Scientist: The target is the AA1-like domain-containing protein from Bipolaris, with this sequence: MKFTAVALFAGLASAQQVVTLFDAVYSVVEDARSYQIDIDLPTIVNCAAEEWAIGDRFTCSDASWALQINDEYGVSIRIDHIVDGVTYCADAAIEFTGSIPVYQIQASNITVTLEPVY

The starting minibinder is: DIRRVKEVTKEAAAARGVPLVIPLFSPKEPTILRIIFLHDGRERVLPIPLAETDTLSDEEVRRRANETLDELLQ

Co-folded model of the target and the binder:
Amino acid sequence: MKFTAVALFAGLASAQQVVTLFDAVYSVVEDARSYQIDIDLPTIVNCAAEEWAIGDRFTCSDASWALQINDEYGVSIRIDHIVDGVTYCADAAIEFTGSIPVYQIQASNITVTLEPVY
Amino acid sequence: DIRRVKEVTKEAAAARGVPLVIPLFSPKEPTILRIIFLHDGRERVLPIPLAETDTLSDEEVRRRANETLDELLQ
């Protein structure tokens, strides 16, 4: 299922959203590529995708969050959080460790700040 | 708590010389947390239903992790 975020000009949220992205995994199992990444919130939000086209968007385990994968391996991604009709987003570059057969694993956690999109 | 389950399984694996632990949700089975332990080109998977992550004690998670690690390290 593809999800397209629609930015609404309904007001400005005054607080920046700062989140940590962790446990990103790119894998190829049985000729199917998969991606997942977690957002470090009080209840963890998991975002996962299979067989994406570049730029595809996927809703996460909490539907107010979405993942956009902007390259073949998920090195370049965008995280969206939709709050009261306002989309907040961050671009992120994920560093993966060296090769382990069938898995590429996020090398270190990253912290991103989501900014509103008008 | 998913966070505690991930932490406990990583701690158990590290104590036995298995630093490569991959917690994974599959889009096809989003209600099962798969903890993948990797060692010497071999893998073993500990599946934990998402519903259980809020009720399992650290001790039970560690016990299951060690049982899976026993199979991996044989």

All structures and outcomes here come from computation, not from measured affinities.

What happens with the binder replacements lysine 6 to threonine, lysine 10 to arginine, isoleucine 22 to tyrosine and glutamate 43 to tryptophan?

Colleague: Both lysines form salt bridges with target Asp23, and Lys6 also with Asp38. Ile22 rests against target Val25, Tyr103 and Ile105, while Glu43 grazes Tyr103. Predicted binding is greatly reduced, with no reliable pose. Threonine cannot keep the salt bridges, which may contribute.

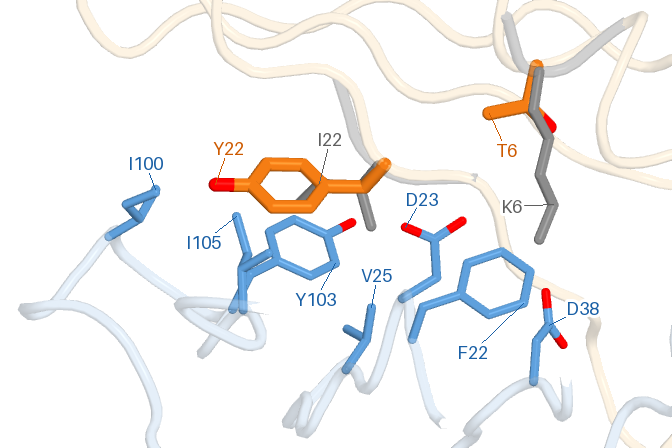
Isoleucine 22 to tyrosine and lysine 6 to threonine, overlaid on the earlier pose near target Asp23 and Tyr103, with old side chains gray, new ones orange and target residues blue. The close-ups each come from a single predicted structure, whose polar contacts are dashed; only those that persist from model to model count as bonds in the text.

Scientist: And arginine 3 to glutamate with proline 27 to valine?

Colleague: Arg3 pairs with target Asp40, hydrogen-bonds to the Leu41 backbone and leans on Ile44. Pro27 lies against target Glu50. The modelled interaction gets much weaker and cannot be placed confidently. Glutamate would probably repel Asp40.

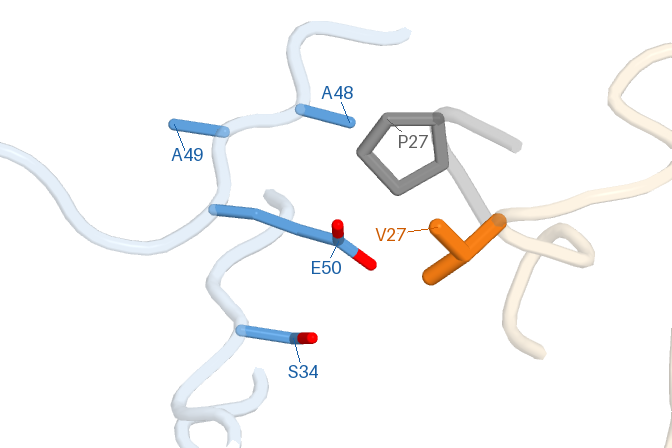
Proline 27 to valine, overlaid on the earlier pose near target Glu50.

Scientist: What about arginine 3 to tryptophan with proline 23 to serine?

Colleague: Arg3 again holds target Asp40, while Pro23 brushes target Asp23, Val25 and Gln36. This mutant is far less likely to bind, by the model. Its pose is uncertain, but tryptophan's bulk presumably cannot substitute for charge.

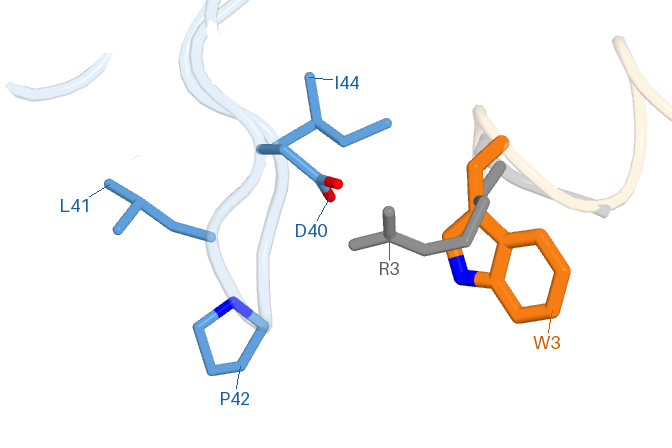
Arginine 3 to tryptophan, overlaid on the earlier pose near target Asp40 and Ile44.

Scientist: Suppose proline 23 to serine comes with lysine 6 to arginine?

Colleague: Lys6 bridges target Asp23 and Asp38, and Pro23 makes only light contact. Predicted binding is weaker, without a dependable pose. The charge survives, so arginine's shape or the loss of proline's rigidity may matter.

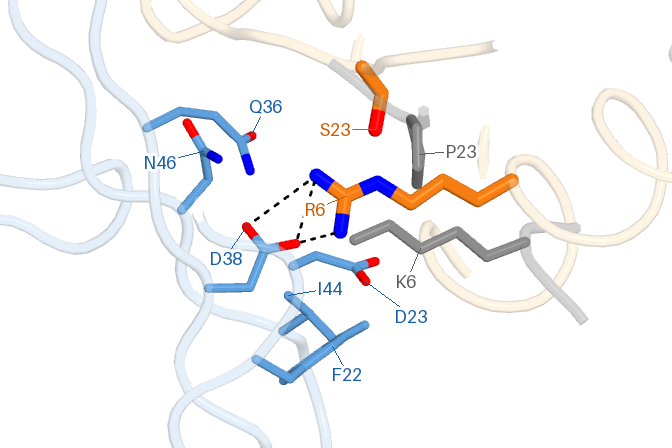
Lysine 6 to arginine and proline 23 to serine, near target Asp23 and Asp38.

Scientist: How about phenylalanine 25 to leucine and proline 27 to tyrosine?

Colleague: In this binder loop, Phe25 lies against target Asn46 and hydrogen-bonds through its backbone to Gln36, while Pro27 meets Glu50. Predicted binding is reduced. No pose is trustworthy, though removing proline could loosen the loop.

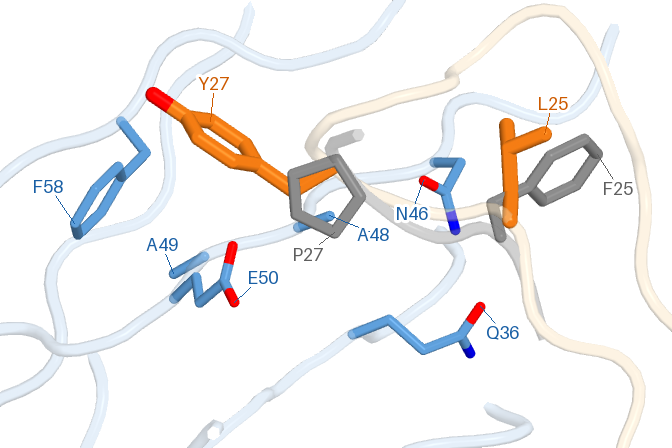
Proline 27 to tyrosine and phenylalanine 25 to leucine, near target Asn46 and Glu50.

Scientist: Take arginine 3 to tyrosine, lysine 10 to phenylalanine, isoleucine 22 to phenylalanine and proline 27 to leucine.

Colleague: The original residues contact target Asp40, Asp23, the Tyr103 patch and Glu50, respectively. The modelled interaction gets far weaker, with no settled placement. Removing positive charges opposite aspartates is a plausible cause.

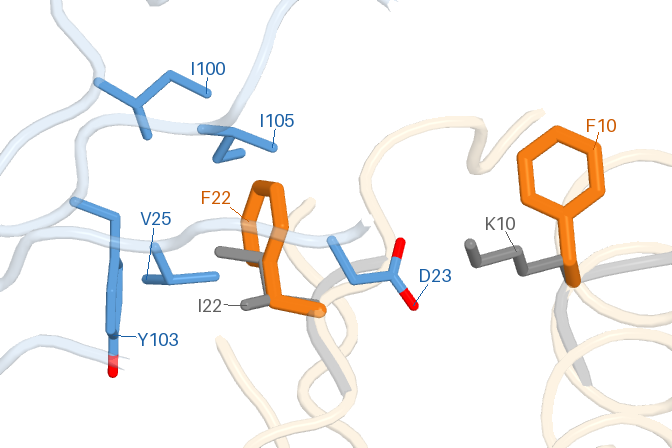
Isoleucine 22 and lysine 10 to phenylalanine, overlaid on the earlier pose near target Asp23 and Tyr103.

Scientist: And isoleucine 2 to threonine, lysine 10 to leucine, proline 23 to alanine and leucine 38 to methionine?

Colleague: Ile2 skims target Ile44, Lys10 pairs with Asp23, Pro23 brushes Gln36 and Leu38 rests on Tyr103. Predicted binding is much weaker and the pose is unresolved. Leucine's inability to form a salt bridge may be partly responsible.

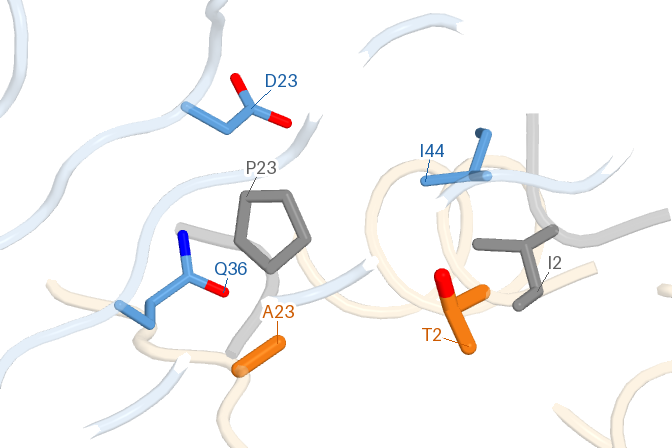
Proline 23 to alanine and isoleucine 2 to threonine, near target Gln36 and Ile44.

Scientist: What of isoleucine 22 to methionine with proline 27 to asparagine?

Colleague: Ile22 sits against target Val25, Tyr103 and Ile105, and Pro27 against Glu50. The mutant is less likely to bind, by the model, and lacks a convincing pose. Both replacements add flexibility, which might be costly.

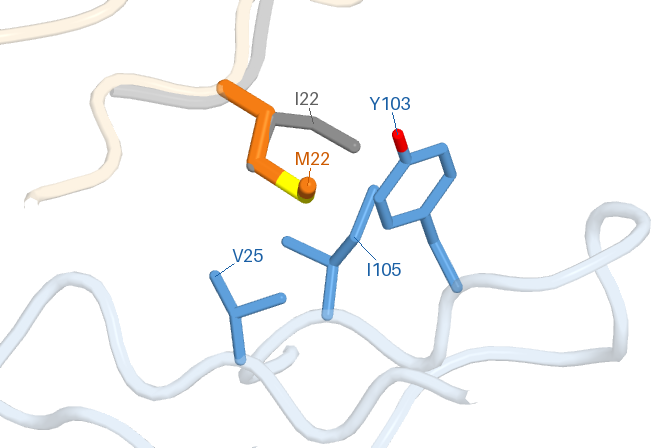
Isoleucine 22 to methionine, overlaid on the earlier pose near target Val25, Tyr103 and Ile105.

Scientist: What about leucine 20 to isoleucine with phenylalanine 25 to valine?

Colleague: Leu20 grazes target Ile100, and Phe25 contacts Gln36 and Asn46. Predicted binding is greatly improved, making this the current lead. The binder shifts: Ile20 meets target Tyr103, while Val25 nestles against Asn46 and Ser61, its backbone hydrogen-bonding to Asn46. Binder Asp1 gains target Thr43 and Ile44, and Leu24 gains Ala48, though Pro27 leaves Glu50 and Leu38 leaves Tyr103. The smaller valine may permit this seating, but neither replacement is tested alone.

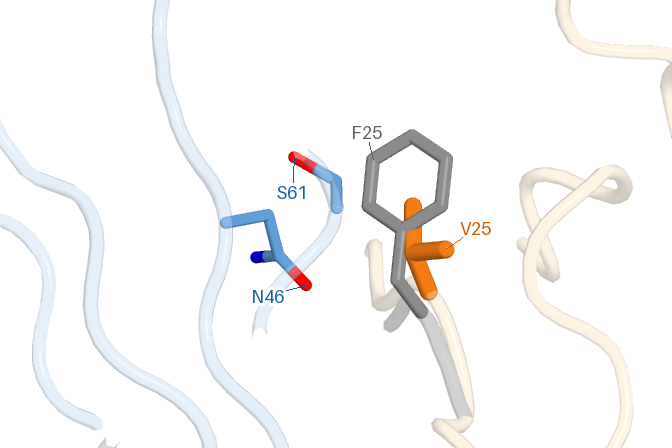
Phenylalanine 25 to valine near target Asn46 and Ser61, with the old binder overlaid on the new pose.

Scientist: On that lead, what about isoleucine 2 to valine, proline 19 to glutamate, isoleucine 20 to threonine and proline 23 to alanine?

Colleague: Ile2 now rests on target Ile44. Pro19 brushes Tyr103, Ile20 presses against it, and Pro23's backbone hydrogen-bonds to Asn46. Predicted binding is sharply reduced. The pose moves and these contacts disappear, with Thr20 only skimming target Ile105 and Ala23 skimming Gln36. Shrinking the hydrophobic side chains probably loosens the fit.

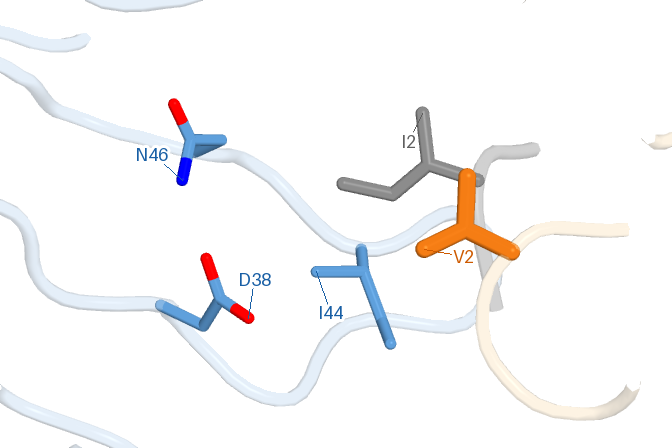
Isoleucine 2 to valine, near target Ile44.

Scientist: And proline 19 to valine with lysine 28 to glutamate?

Colleague: Pro19 lightly meets target Tyr103, and Lys28 has no lasting partner. The modelled interaction gets weaker. Val19 keeps that light touch and Glu28 finds no partner, but binder Ser26 loses its hydrogen bond to target Glu50. Added negative charge may be unwelcome on this acidic surface.

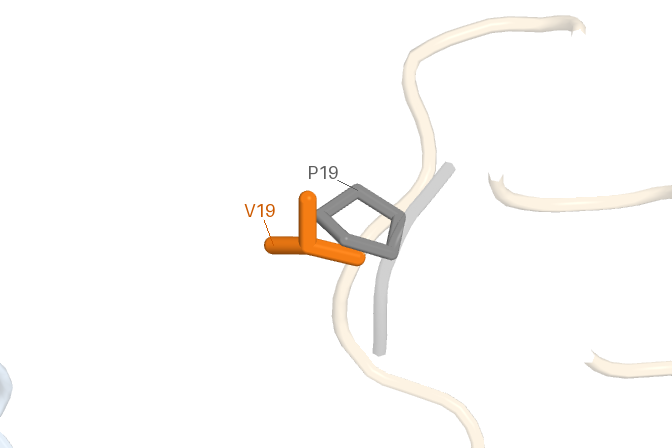
Proline 19 to valine, with no target residue close enough to draw.

Scientist: Suppose proline 19 to valine joins lysine 10 to arginine, glutamate 43 to isoleucine and valine 45 to threonine?

Colleague: Pro19 grazes target Tyr103 and Lys10 pairs with Asp23. Glu43 lies against target Val29, close to the like charge of Glu30, while Val45 has no steady contact. Predicted binding is much stronger, and all four replacements enter the current lead.

Arg10 keeps the salt bridge, Ile43 rests against target Glu30, Val19 brushes Ile100 and Tyr103, and Thr45 stays free. Binder Lys6 gains a hydrogen bond to target Gln36, Val21 a backbone hydrogen bond to Tyr103, and Ile22 a contact with Ser27. Binder Asp1 loses its contacts, and Arg3 its bond to Leu41. Relief of repulsion at Glu30 is a likely contributor, though it is not isolated.

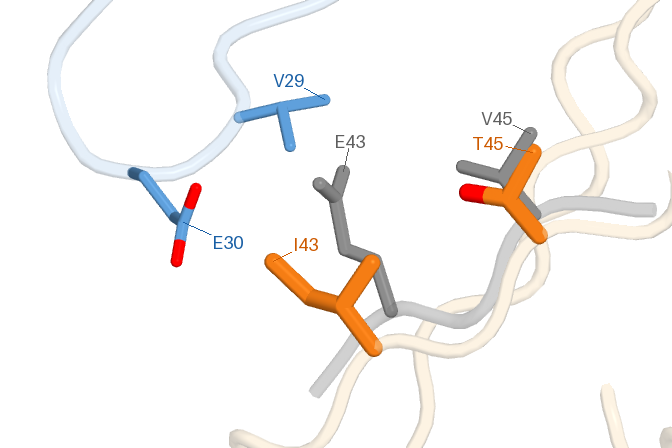
Glutamate 43 to isoleucine and valine 45 to threonine, near target Val29 and Glu30.

Scientist: What about arginine 10 to tyrosine with proline 23 to asparagine?

Colleague: Arg10 pairs with target Asp23, while Pro23 skims Gln36 and Asn46. This mutant is much less likely to bind, by the model. Asn23 hydrogen-bonds to Gln36 and Asn46, but Tyr10 only grazes Asp23, and the contacts just gained by binder Lys6, Val21 and Ile22 vanish. The new hydrogen bonds apparently cannot repay those losses.

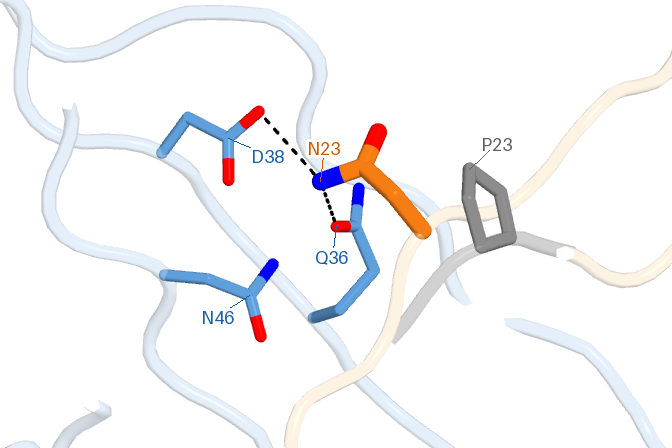
Proline 23 to asparagine, near target Gln36 and Asn46.

Scientist: And isoleucine 2 to alanine, isoleucine 20 to arginine, isoleucine 22 to phenylalanine and proline 23 to leucine?

Colleague: Ile2 covers target Ile44, Ile20 and Ile22 meet Tyr103, Ile22 also touches Ser27, and Pro23 brushes Gln36. Predicted binding is far weaker, with no credible pose. Changing so much of the hydrophobic surface probably spoils the fit.

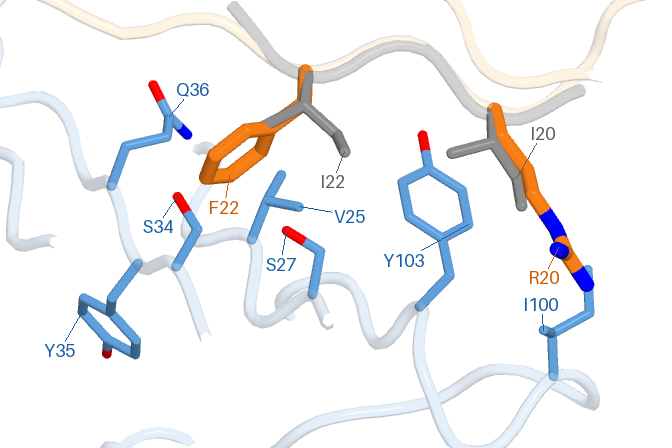
Isoleucine 22 to phenylalanine and isoleucine 20 to arginine, overlaid on the earlier pose near target Ser27 and Tyr103.

Scientist: How about isoleucine 22 to asparagine with valine 25 to threonine?

Colleague: Ile22 contacts target Ser27 and Tyr103, and Val25 contacts Asn46 and Ser61. The modelled interaction gets much weaker, leaving the placement uncertain. Both replacements add polarity at similar size, suggesting that at least one site prefers a nonpolar group.

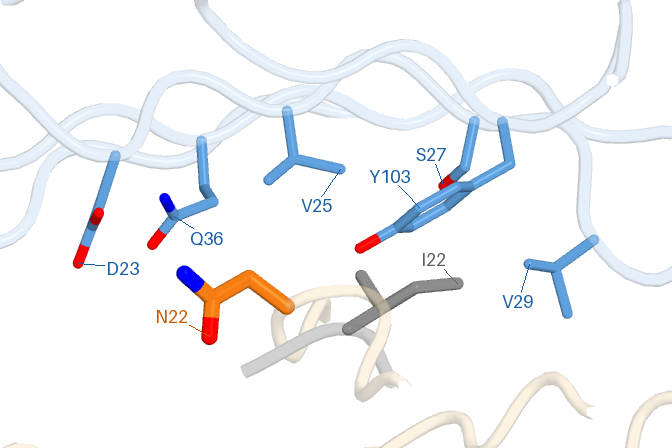
Isoleucine 22 to asparagine, near target Ser27 and Tyr103.

Scientist: Take valine 19 to isoleucine, isoleucine 22 to leucine, proline 23 to arginine and proline 30 to aspartate.

Colleague: Ile22 lies against target Tyr103, while Val19, Pro23 and Pro30 lightly touch Ile100, Gln36 and Ser61, respectively. Predicted binding is greatly reduced. Without a reliable pose, contacts offer no explanation, although losing both prolines could unsettle the backbone.

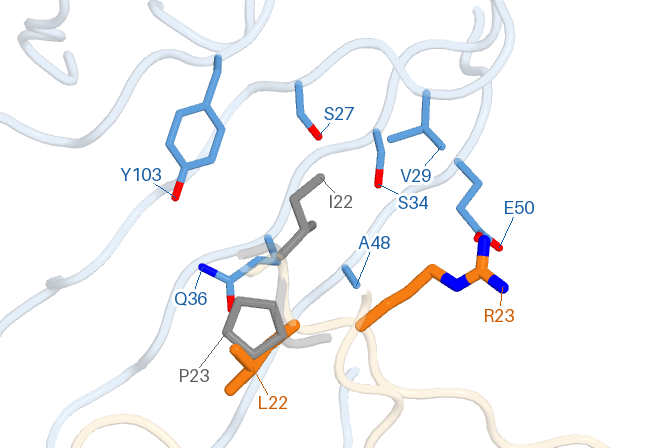
Isoleucine 22 to leucine and proline 23 to arginine, overlaid on the earlier pose near target Gln36 and Tyr103.

Scientist: What about arginine 10 to glutamate, valine 25 to phenylalanine, isoleucine 43 to glutamate and threonine 53 to valine?

Colleague: Arg10 pairs with target Asp23, Val25 meets Asn46 and Ser61, Ile43 meets Glu30, and Thr53 has no regular partner. The mutant is far less likely to bind, by the model, and finds no clear pose. Both glutamates would face target acids and probably be repelled.

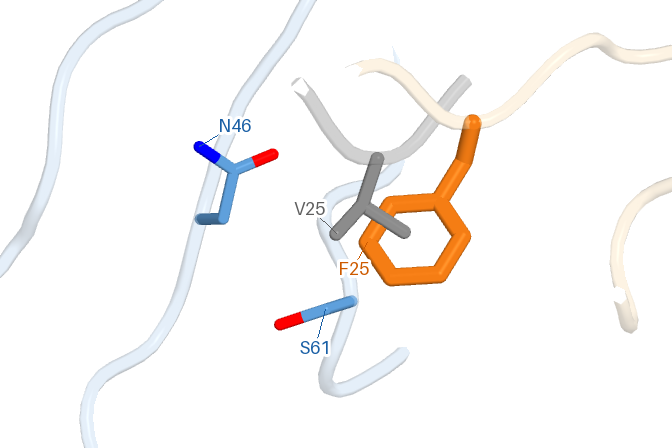
Valine 25 to phenylalanine, near target Asn46 and Ser61.

Scientist: And isoleucine 2 to threonine, arginine 10 to tyrosine, proline 23 to leucine and leucine 38 to isoleucine?

Colleague: Ile2 rests on target Ile44, Arg10 bridges to Asp23, Pro23 skims Gln36, and Leu38 now lacks steady contact. Predicted binding is much weaker, with the pose in doubt. Losing position 10's positive charge is again a suspect.

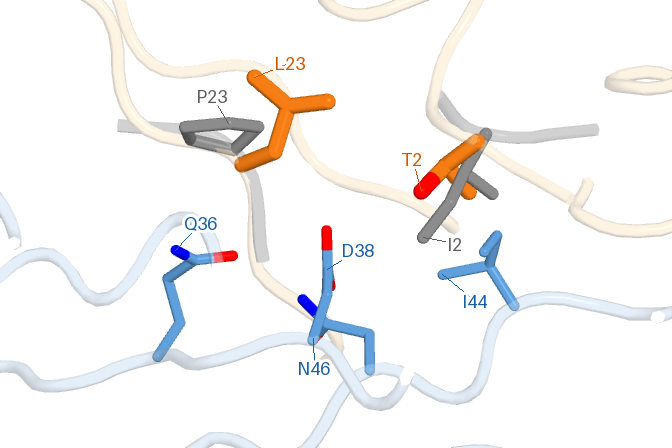
Isoleucine 2 to threonine and proline 23 to leucine, overlaid on the earlier pose near target Gln36 and Ile44.

Scientist: What about isoleucine 20 to lysine, valine 25 to phenylalanine, isoleucine 43 to glutamate and threonine 45 to valine?

Colleague: Ile20 contacts target Tyr103, Val25 contacts Asn46 and Ser61, Ile43 contacts Glu30, and Thr45 is free. The modelled interaction gets far weaker. The binder shifts, with Lys20 against target Ile100, Glu43 hydrogen-bonding to Tyr103 and Val45 still free. Phe25's backbone bonds to Gln36 again, and binder Val21 loses its bond to Tyr103. Restoring three starting residues seems to bring back something like the starting arrangement.

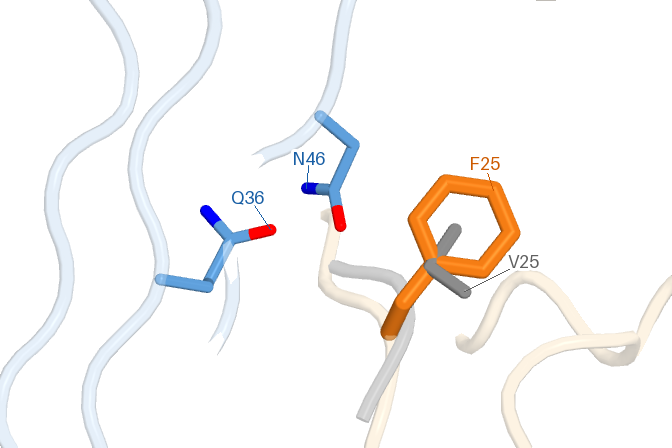
Valine 25 to phenylalanine near target Gln36 and Asn46, with the old binder overlaid on the new pose.

Scientist: Which design comes out best?

Colleague: The current lead, carrying Arg10, Val19, Ile20, Val25, Ile43 and Thr45. Its predicted binding is much stronger than the starting design's, and its modelled interface is confident. Its sequence is: DIRRVKEVTREAAAARGVVIVIPLVSPKEPTILRIIFLHDGRIRTLPIPLAETDTLSDEEVRRRANETLDELLQ

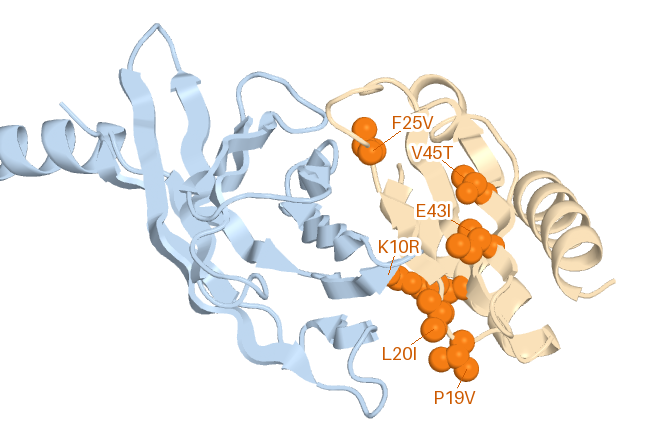
The final complex, with the target pale blue, the binder pale orange and side chains that differ from the start as orange spheres.

Scientist: So what does this target want from a binder?

Colleague: The predictions favor positive charges facing its acids: binder Arg3 at target Asp40, Lys6 at Asp23 and Asp38, Arg10 at Asp23, and Arg34 at Glu50, which also hydrogen-bonds with binder Ser26.

They also favor compact nonpolar side chains: binder Ile20 and Ile22 at target Tyr103, Ile2 at Ile44, Leu24 at Gln36 and Ala48, Val25 at Asn46 and Ser61, Pro27 at Phe58, and Ile43 at Glu30. Backbone hydrogen bonds from binder Val21 to target Tyr103 and from Val25 to Asn46 help seat this stretch.

They argue against acids at binder positions 3, 10 and 43, an aromatic ring at 25, polar residues at 20 and 22, and replacing Pro23 or Pro27. Every mutant combines replacements, so each single-position preference remains an inference.